Biochemist: Our target is an integron gene cassette protein from Kitasatospora, possibly just one domain: MKLFIRALIIGDIDGEQVPEIAATSLDSFSHNPFVVFADGWEIEVGTTSDLRGDATWQPGIERSTYYLDCWPESELSWQEIYAALDKLRHGFEAAGTRLAWQLIDQLAE

The starting design is a 90-residue minibinder: SNGEGKRYIEPIVADILSMFLASDGENEELGVTASSEDKKSFFNLLDELEEEIEELSVEEAVEYLIEALESSEELSEEFAEALVELIRRR

Structure prediction before any mutation:
């Protein structure tokens, strides 16, 4: 898999809630403050200030404090990808936030 | 040259994906309201096409996708036309 999906979390939320909401949204229990593992996904949690100067930086990042970088396993279908991301969207919306999405191409030069 | 069509189409699909995931008030670029059935049918179509476009050139892959959208019996006609128009603008 050469692409990953970034979700910018828009709205007020405690950083400690972010990995918990992501894990719960995907029916997972394996989490820590920085990474959530779910069936077919690795989801990295970070603060948008850490992306300053990063090669994957894109305009709009400054509107959120936290982000998810979602790395799907290479065998997921598009339908499986959409279904999982839709679950994340609903989970964060239930917490009073919303997600803004960016597709990041990380193909090595 | 192998896989050029697939690499060209992936960003287009990602844009469509982000439109489907946006809240209703922020997703007006498509010009139509996509039903849950239309979204599901679109991704099923993409999954069916993936192997077929893997070896195609950019022009061939785009034409193949457009023909598949236009001939689909599962997508509503209005939704398929909106997707084709979005793809052609790219």
């Amino acid at each position: 898999m050469k692409l990953f999906i970034r979700a910018l979390i828009i709205g007020d939320i405690d950083g400690e809630q972010v990995p918990e909401i992501a894990a719960t949204s995907l029916d997972s229990f394996s989490h820590n403050p920085f990474v959530v593992f779910a069936d077919g996904w690795e989801i990295e949690v970070g603060t948008t200030s850490d992306l300053r100067g990063d090669a994957t930086w894109q305009p709009g990042i400054e509107r959120s404090t936290y982000y998810l970088d979602c790395w799907p396993e290479s065998e997921l279908s598009w339908q499986e990808i959409y279904a999982a991301l839709d679950k994340l969207r609903h989970g964060f919306e239930a917490a009073g936030t919303r997600l803004a999405w960016q597709l990041i191409d990380q193909l090595a030069e | 040259s192998n896989g050029e069509g697939k690499r060209y189409i992936e960003p287009i699909v990602a844009d469509i994906l982000s439109m489907f995931l946006a809240s209703d008030g922020e997703n007006e670029e498509l010009g139509v309201t996509a039903s849950s059935e239309d979204k599901k049918s679109f991704f099923n179509l993409l999954d069916e096409l993936e192997e077929e476009i893997e070896e195609l050139s950019v022009e061939e892959a785009v034409e193949y996708l457009i023909e598949a959208l236009e001939s689909s019996e599962e997508l509503s006609e209005e939704f398929a036309e909106a997707l084709v128009e979005l793809i052609r603008r790219r």

Where do they meet?

Structural biologist: The structures and binding effects are all computed predictions, not experimental measurements. Two binder helices lie against a target helix carrying W78, Q79, Y82 and L85, and a strand carrying W101 and L103. The binder's first helix supplies V13, A14, L17, F20 and L21; its second supplies K39, K40, F43, L46 and D47. Each candidate is compared with its parent, the best design so far.

Biochemist: Does K40S give better affinity than the parent has?

Structural biologist: No, predicted affinity is about equal, so the parent stays. The lysine rests against target Q79, which serine hardly reaches, suggesting that contact matters little.

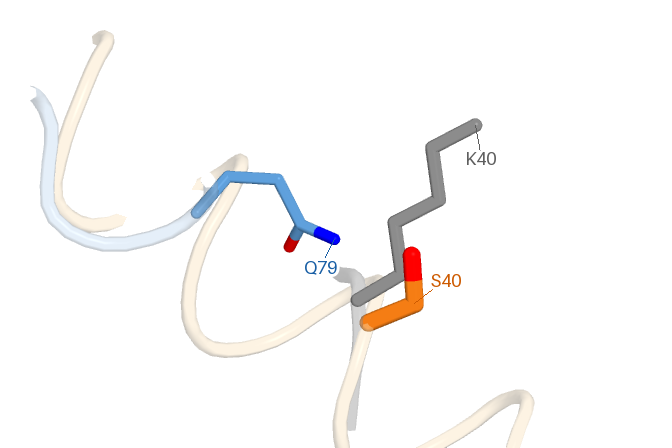
K40S beside target Q79, with the old side chain gray, the new one orange and the target blue. Only one of the repeated predictions is pictured each time, with dashes for its possible hydrogen bonds; the description keeps to bonds found in a majority of the models.

Biochemist: Does K40Q/F43Y make a weaker binder?

Structural biologist: Yes, it is predicted to be weaker. Binder F43 nestles among target W78, Q79 and Y82, where an added hydroxyl may fit poorly. However, the candidate cannot be placed reliably, and neither substitution is isolated.

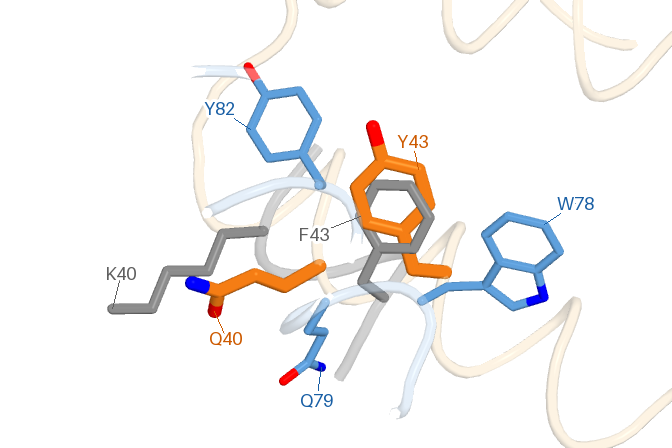
K40Q/F43Y with target W78, Q79 and Y82.

Biochemist: Is R7S/N44E likely to hurt the interaction?

Structural biologist: No, the modelled interaction stays about the same, and neither substitution is kept. Binder position 7 has no consistent contact either way. Glutamate at 44 lies more fully against target Q79, without apparent benefit.

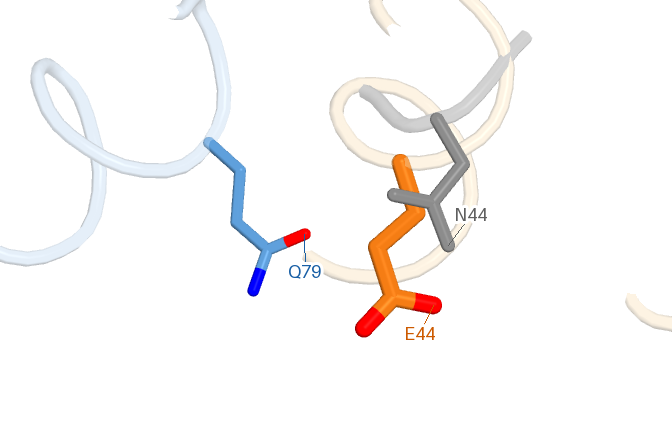
N44E beside target Q79.

Biochemist: If the parent acquires A14G/S36E, which way does binding move?

Structural biologist: Upward, the predictions say, and this becomes the parent. Glycine gives up most of alanine's contact with target L103. Binder position 36, previously uninvolved, now hydrogen-bonds to target Y82, despite the like charge of target D86 nearby, and binder N44 settles against target Q79. The hydrogen bond may help, but I cannot separate the two substitutions.

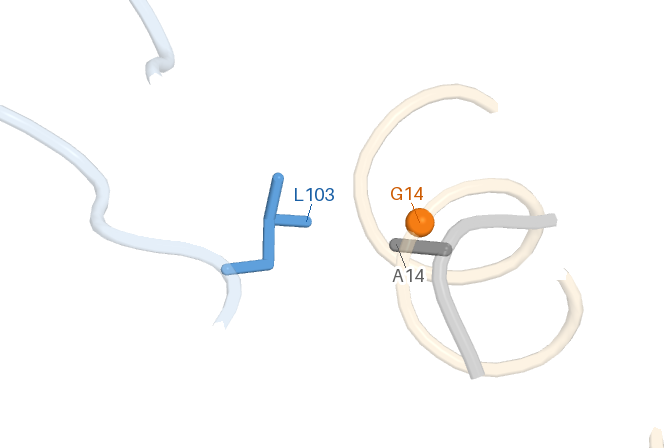
A14G beside target L103.

Biochemist: Does L21W improve affinity?

Structural biologist: No, computed affinity is poorer. Binder L21 fits among target Y82, L85, D86 and W101, bridging helix and strand. Tryptophan may be too bulky there, though its placement is uncertain.

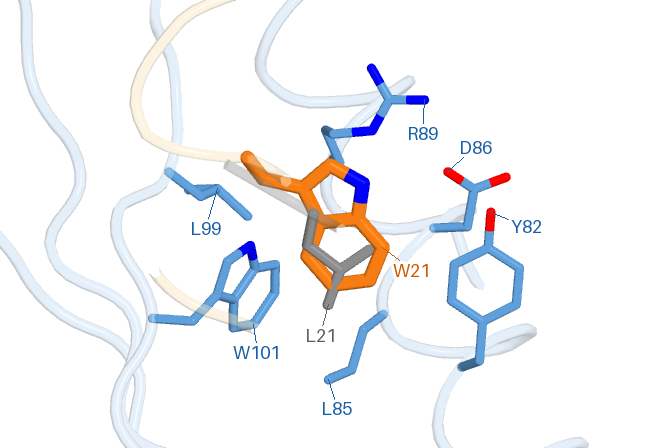
L21W with target Y82, L85, D86, R89, L99 and W101.

Biochemist: Is V13Y/L21Y a weaker binder?

Structural biologist: Yes, far weaker in the prediction, with no dependable bound structure. Binder V13 touches target W78 in the parent, so two compact hydrophobic contacts receive large rings with polar tips. Crowding at either is plausible.

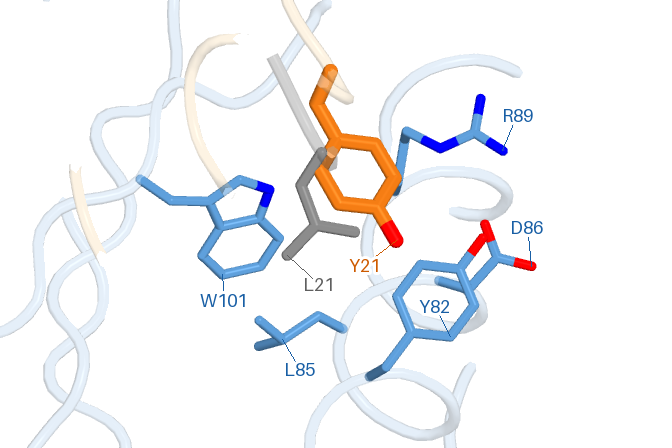
L21Y with target Y82, L85, D86, R89 and W101.

Biochemist: Would S23F hurt the interaction?

Structural biologist: Yes, it is expected to. This binder loop serine only grazes target R98, whereas phenylalanine lies against it. That added contact does not explain the loss.

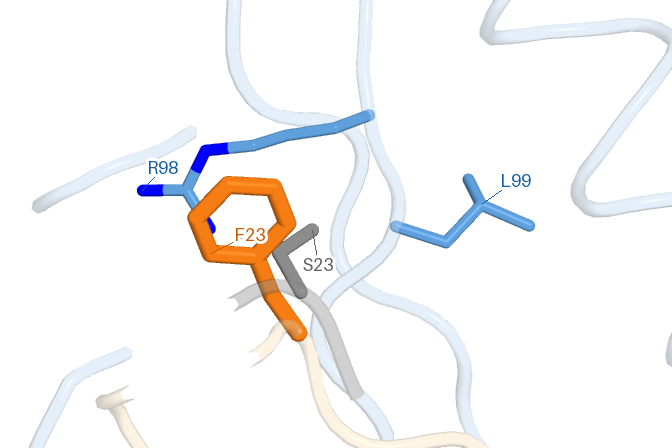
S23F with target R98 and L99.

Biochemist: Where would V13M/L21G take binding?

Structural biologist: Downward, as modelled, and the new contacts are uncertain. Methionine lengthens the side chain facing target W78, while glycine removes the leucine bridge. Perhaps binder position 21 needs leucine's particular shape, although methionine could share the blame.

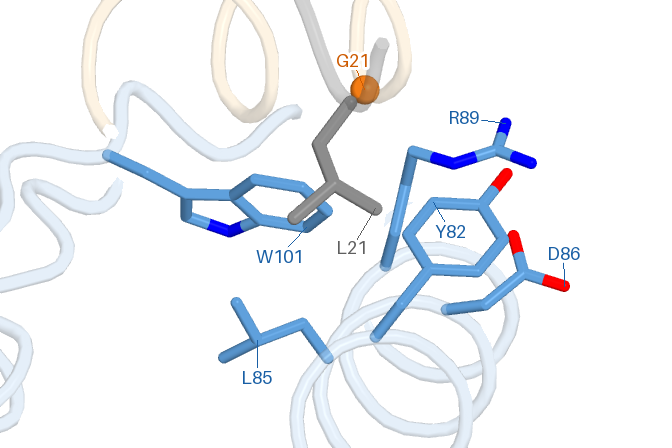
L21G with target Y82, L85, D86, R89 and W101.

Biochemist: Does L17F/L21F give better affinity?

Structural biologist: No, poorer predicted affinity. Both binder leucines touch target Y82, and with phenylalanines no clear docking emerges. I infer that hydrophobicity alone is insufficient, since flat rings fill space differently from branched chains.

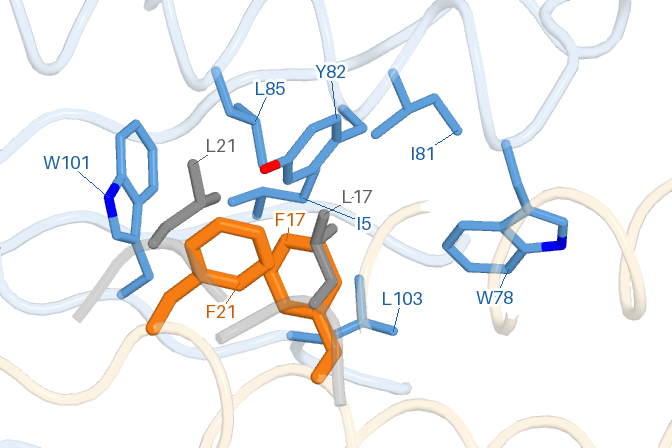
L17F/L21F with target I5, W78, I81, Y82, L85, W101 and L103.

Biochemist: Does S18D weaken binding?

Structural biologist: It is predicted to be roughly equivalent, so the parent stands. On the binder's first helix, S18 skims target W101 and L103. Aspartate contacts W101 and hydrogen-bonds to its backbone. Binder E10 also gains target L3, while binder N44 loses target Q79. The cost of stripping water from a charge may offset the new bond.

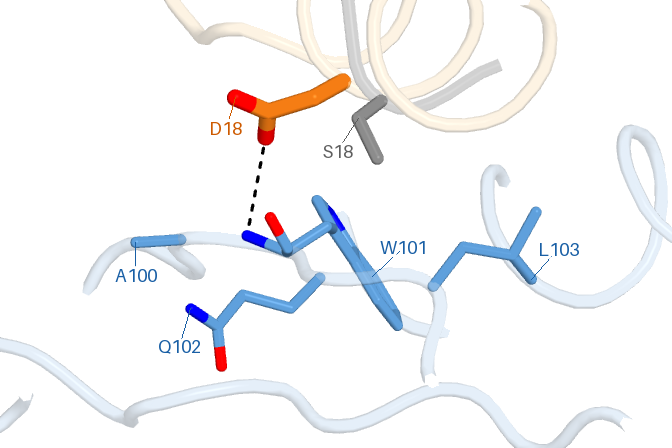
S18D with target A100, W101, Q102 and L103.

Biochemist: Is P11F/S18L likely to hurt?

Structural biologist: No, it is predicted to help greatly, and both substitutions carry forward. Where proline makes no lasting contact, binder F11 meets target L3, L103 and D105. Binder L18 covers target I5, W101, Q102 and L103. Elsewhere, binder R7 gains target L107, and binder E10 and L17 gain target W78. Binder E36 loses its hydrogen bond, and binder N44 and D47 release target Q79 and S77, respectively. Burying the strands' hydrophobic surface probably outweighs those losses, and replacing proline may steady the helix, but neither substitution can be credited alone.

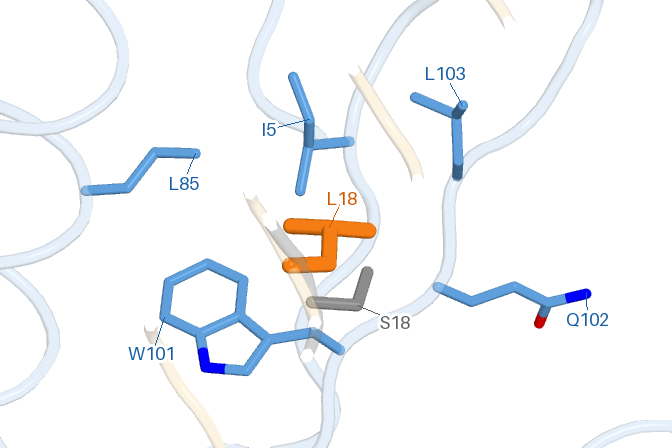
S18L with target I5, L85, W101, Q102 and L103.

Biochemist: If this parent acquires E10F/L18K, which way does binding go?

Structural biologist: Downward, by prediction. Binder position 10 keeps target W78 and adds L3 and L103, but lysine retains only target W101 from leucine's patch. Binder R7 and L17 lose target L107 and I81, respectively, while binder L21 gains a backbone hydrogen bond to target R89. Putting a charge on the hydrophobic patch is a plausible cost.

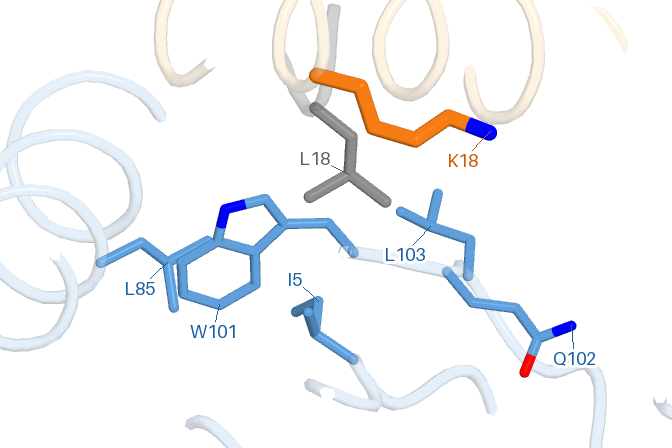
L18K with target I5, L85, W101, Q102 and L103.

Biochemist: Does E10L/K39F improve on the parent's affinity?

Structural biologist: No, computed affinity is far poorer, with no trustworthy placement. In the parent, binder E10 touches target W78, and binder K39 both leans on and hydrogen-bonds to target Y82. Phenylalanine cannot supply that bond, which may account for part of the drop.

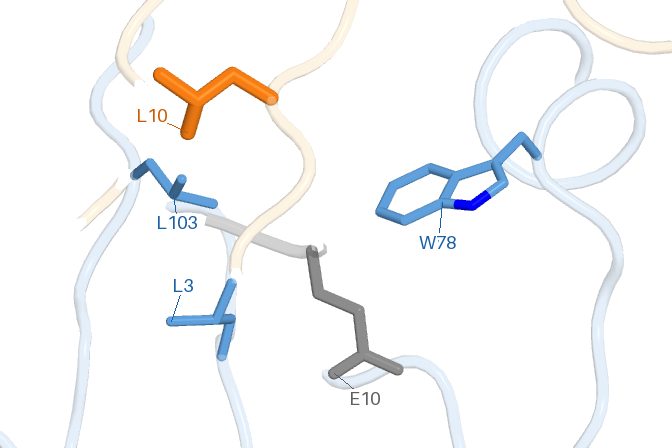
E10L laid onto the parent's pose, with target L3, W78 and L103.

Biochemist: Does R7L/L46Y make a weaker binder?

Structural biologist: Yes, a much weaker one, as modelled. Binder R7 forms a salt bridge with target D105 and touches target L107; leucine does neither. The salt bridge from binder E26 to target R98 also disappears. Tyrosine at binder position 46 still meets target W78, so lost charge pairing, extra bulk or both could be responsible.

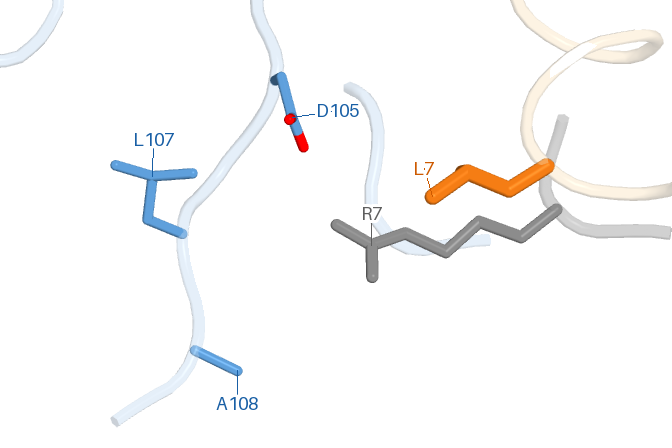
R7L with target D105, L107 and A108.

Biochemist: Would E10F/L21F harm the interaction?

Structural biologist: Yes, the expected harm is large. Rings replace the glutamate beside target W78 and the leucine between target Y82 and W101. The resulting arrangement is unresolved, but the outcome again fits a preference for leucine at binder position 21.

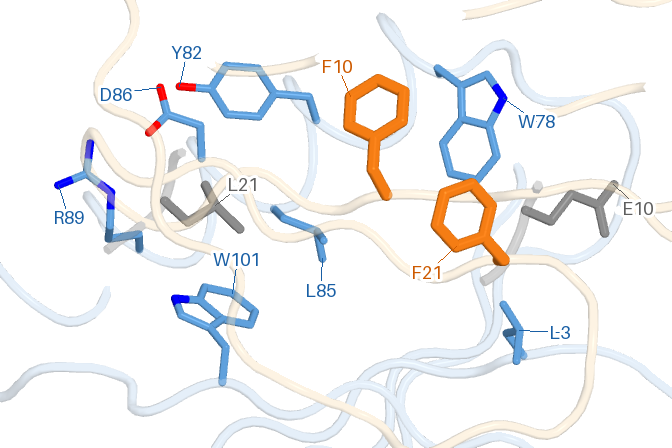
E10F/L21F laid onto the parent's pose, with target L3, W78, Y82, L85, D86, R89 and W101.

Biochemist: Which direction does binding move with D15L/F20M?

Structural biologist: Probably nowhere; the prediction is flat and the parent stays. Leucine engages target L103, which aspartate only brushes, and methionine preserves phenylalanine's contact with target Y82. Binder R7 and L17 lose target L107 and I81, respectively, perhaps cancelling any gain.

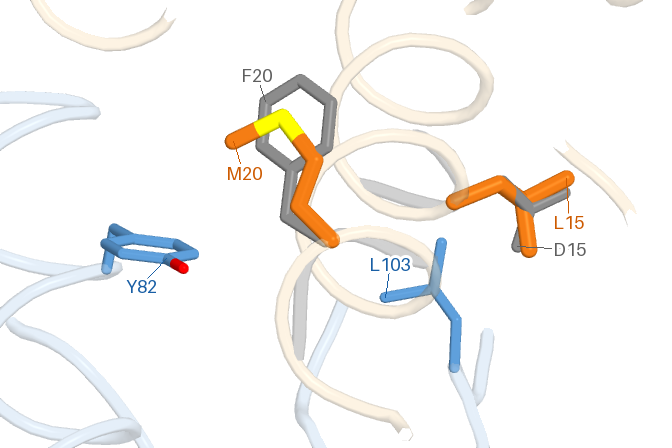
D15L/F20M with target Y82 and L103.

Biochemist: Does L46V give better affinity?

Structural biologist: Yes, better predicted affinity, and it is kept. Like leucine, valine sits against target W78, and binder E50 now hydrogen-bonds to that tryptophan. The shorter side chain may let the second helix settle more favorably.

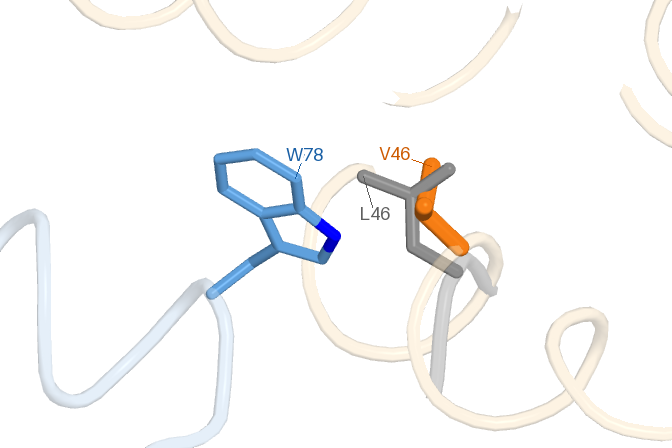
L46V beside target W78.

Biochemist: Which design is best overall?

Structural biologist: The one carrying P11F/A14G/S18L/S36E/L46V, predicted to bind far better than the start, with a confidently modelled interface: SNGEGKRYIEFIVGDILLMFLASDGENEELGVTASEEDKKSFFNLVDELEEEIEELSVEEAVEYLIEALESSEELSEEFAEALVELIRRR

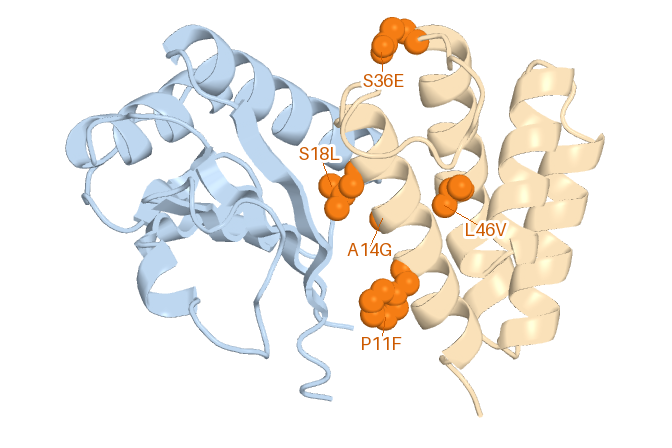
The final complex, with the target pale blue, the binder pale orange and side chains that differ from the start as orange spheres.

Biochemist: What does this target want from a binder?

Structural biologist: The predictions favor a close hydrophobic fit around target W78 and Y82, supplied by binder V13, L17, F20, L21, F43 and V46. Valine is preferred over leucine at 46, and methionine appears tolerable at 20. They also favor covering the target strand around W101 and L103 with hydrophobic side chains, here binder F11 and L18 together.

Polar partners border that core: binder R7 pairs with target D105, binder K39 hydrogen-bonds to target Y82, and binder D47 and E50 hydrogen-bond to target W78, D47 to its backbone.

The predictions discourage replacing binder L21 with an aromatic residue or glycine, and putting phenylalanine at 23. They also caution against lysine at 18, tyrosine at 43, and hydrophobic replacements for binder R7, E10 or K39. Apart from L21W and S23F, those warnings rest on paired substitutions, so the responsible position is less certain.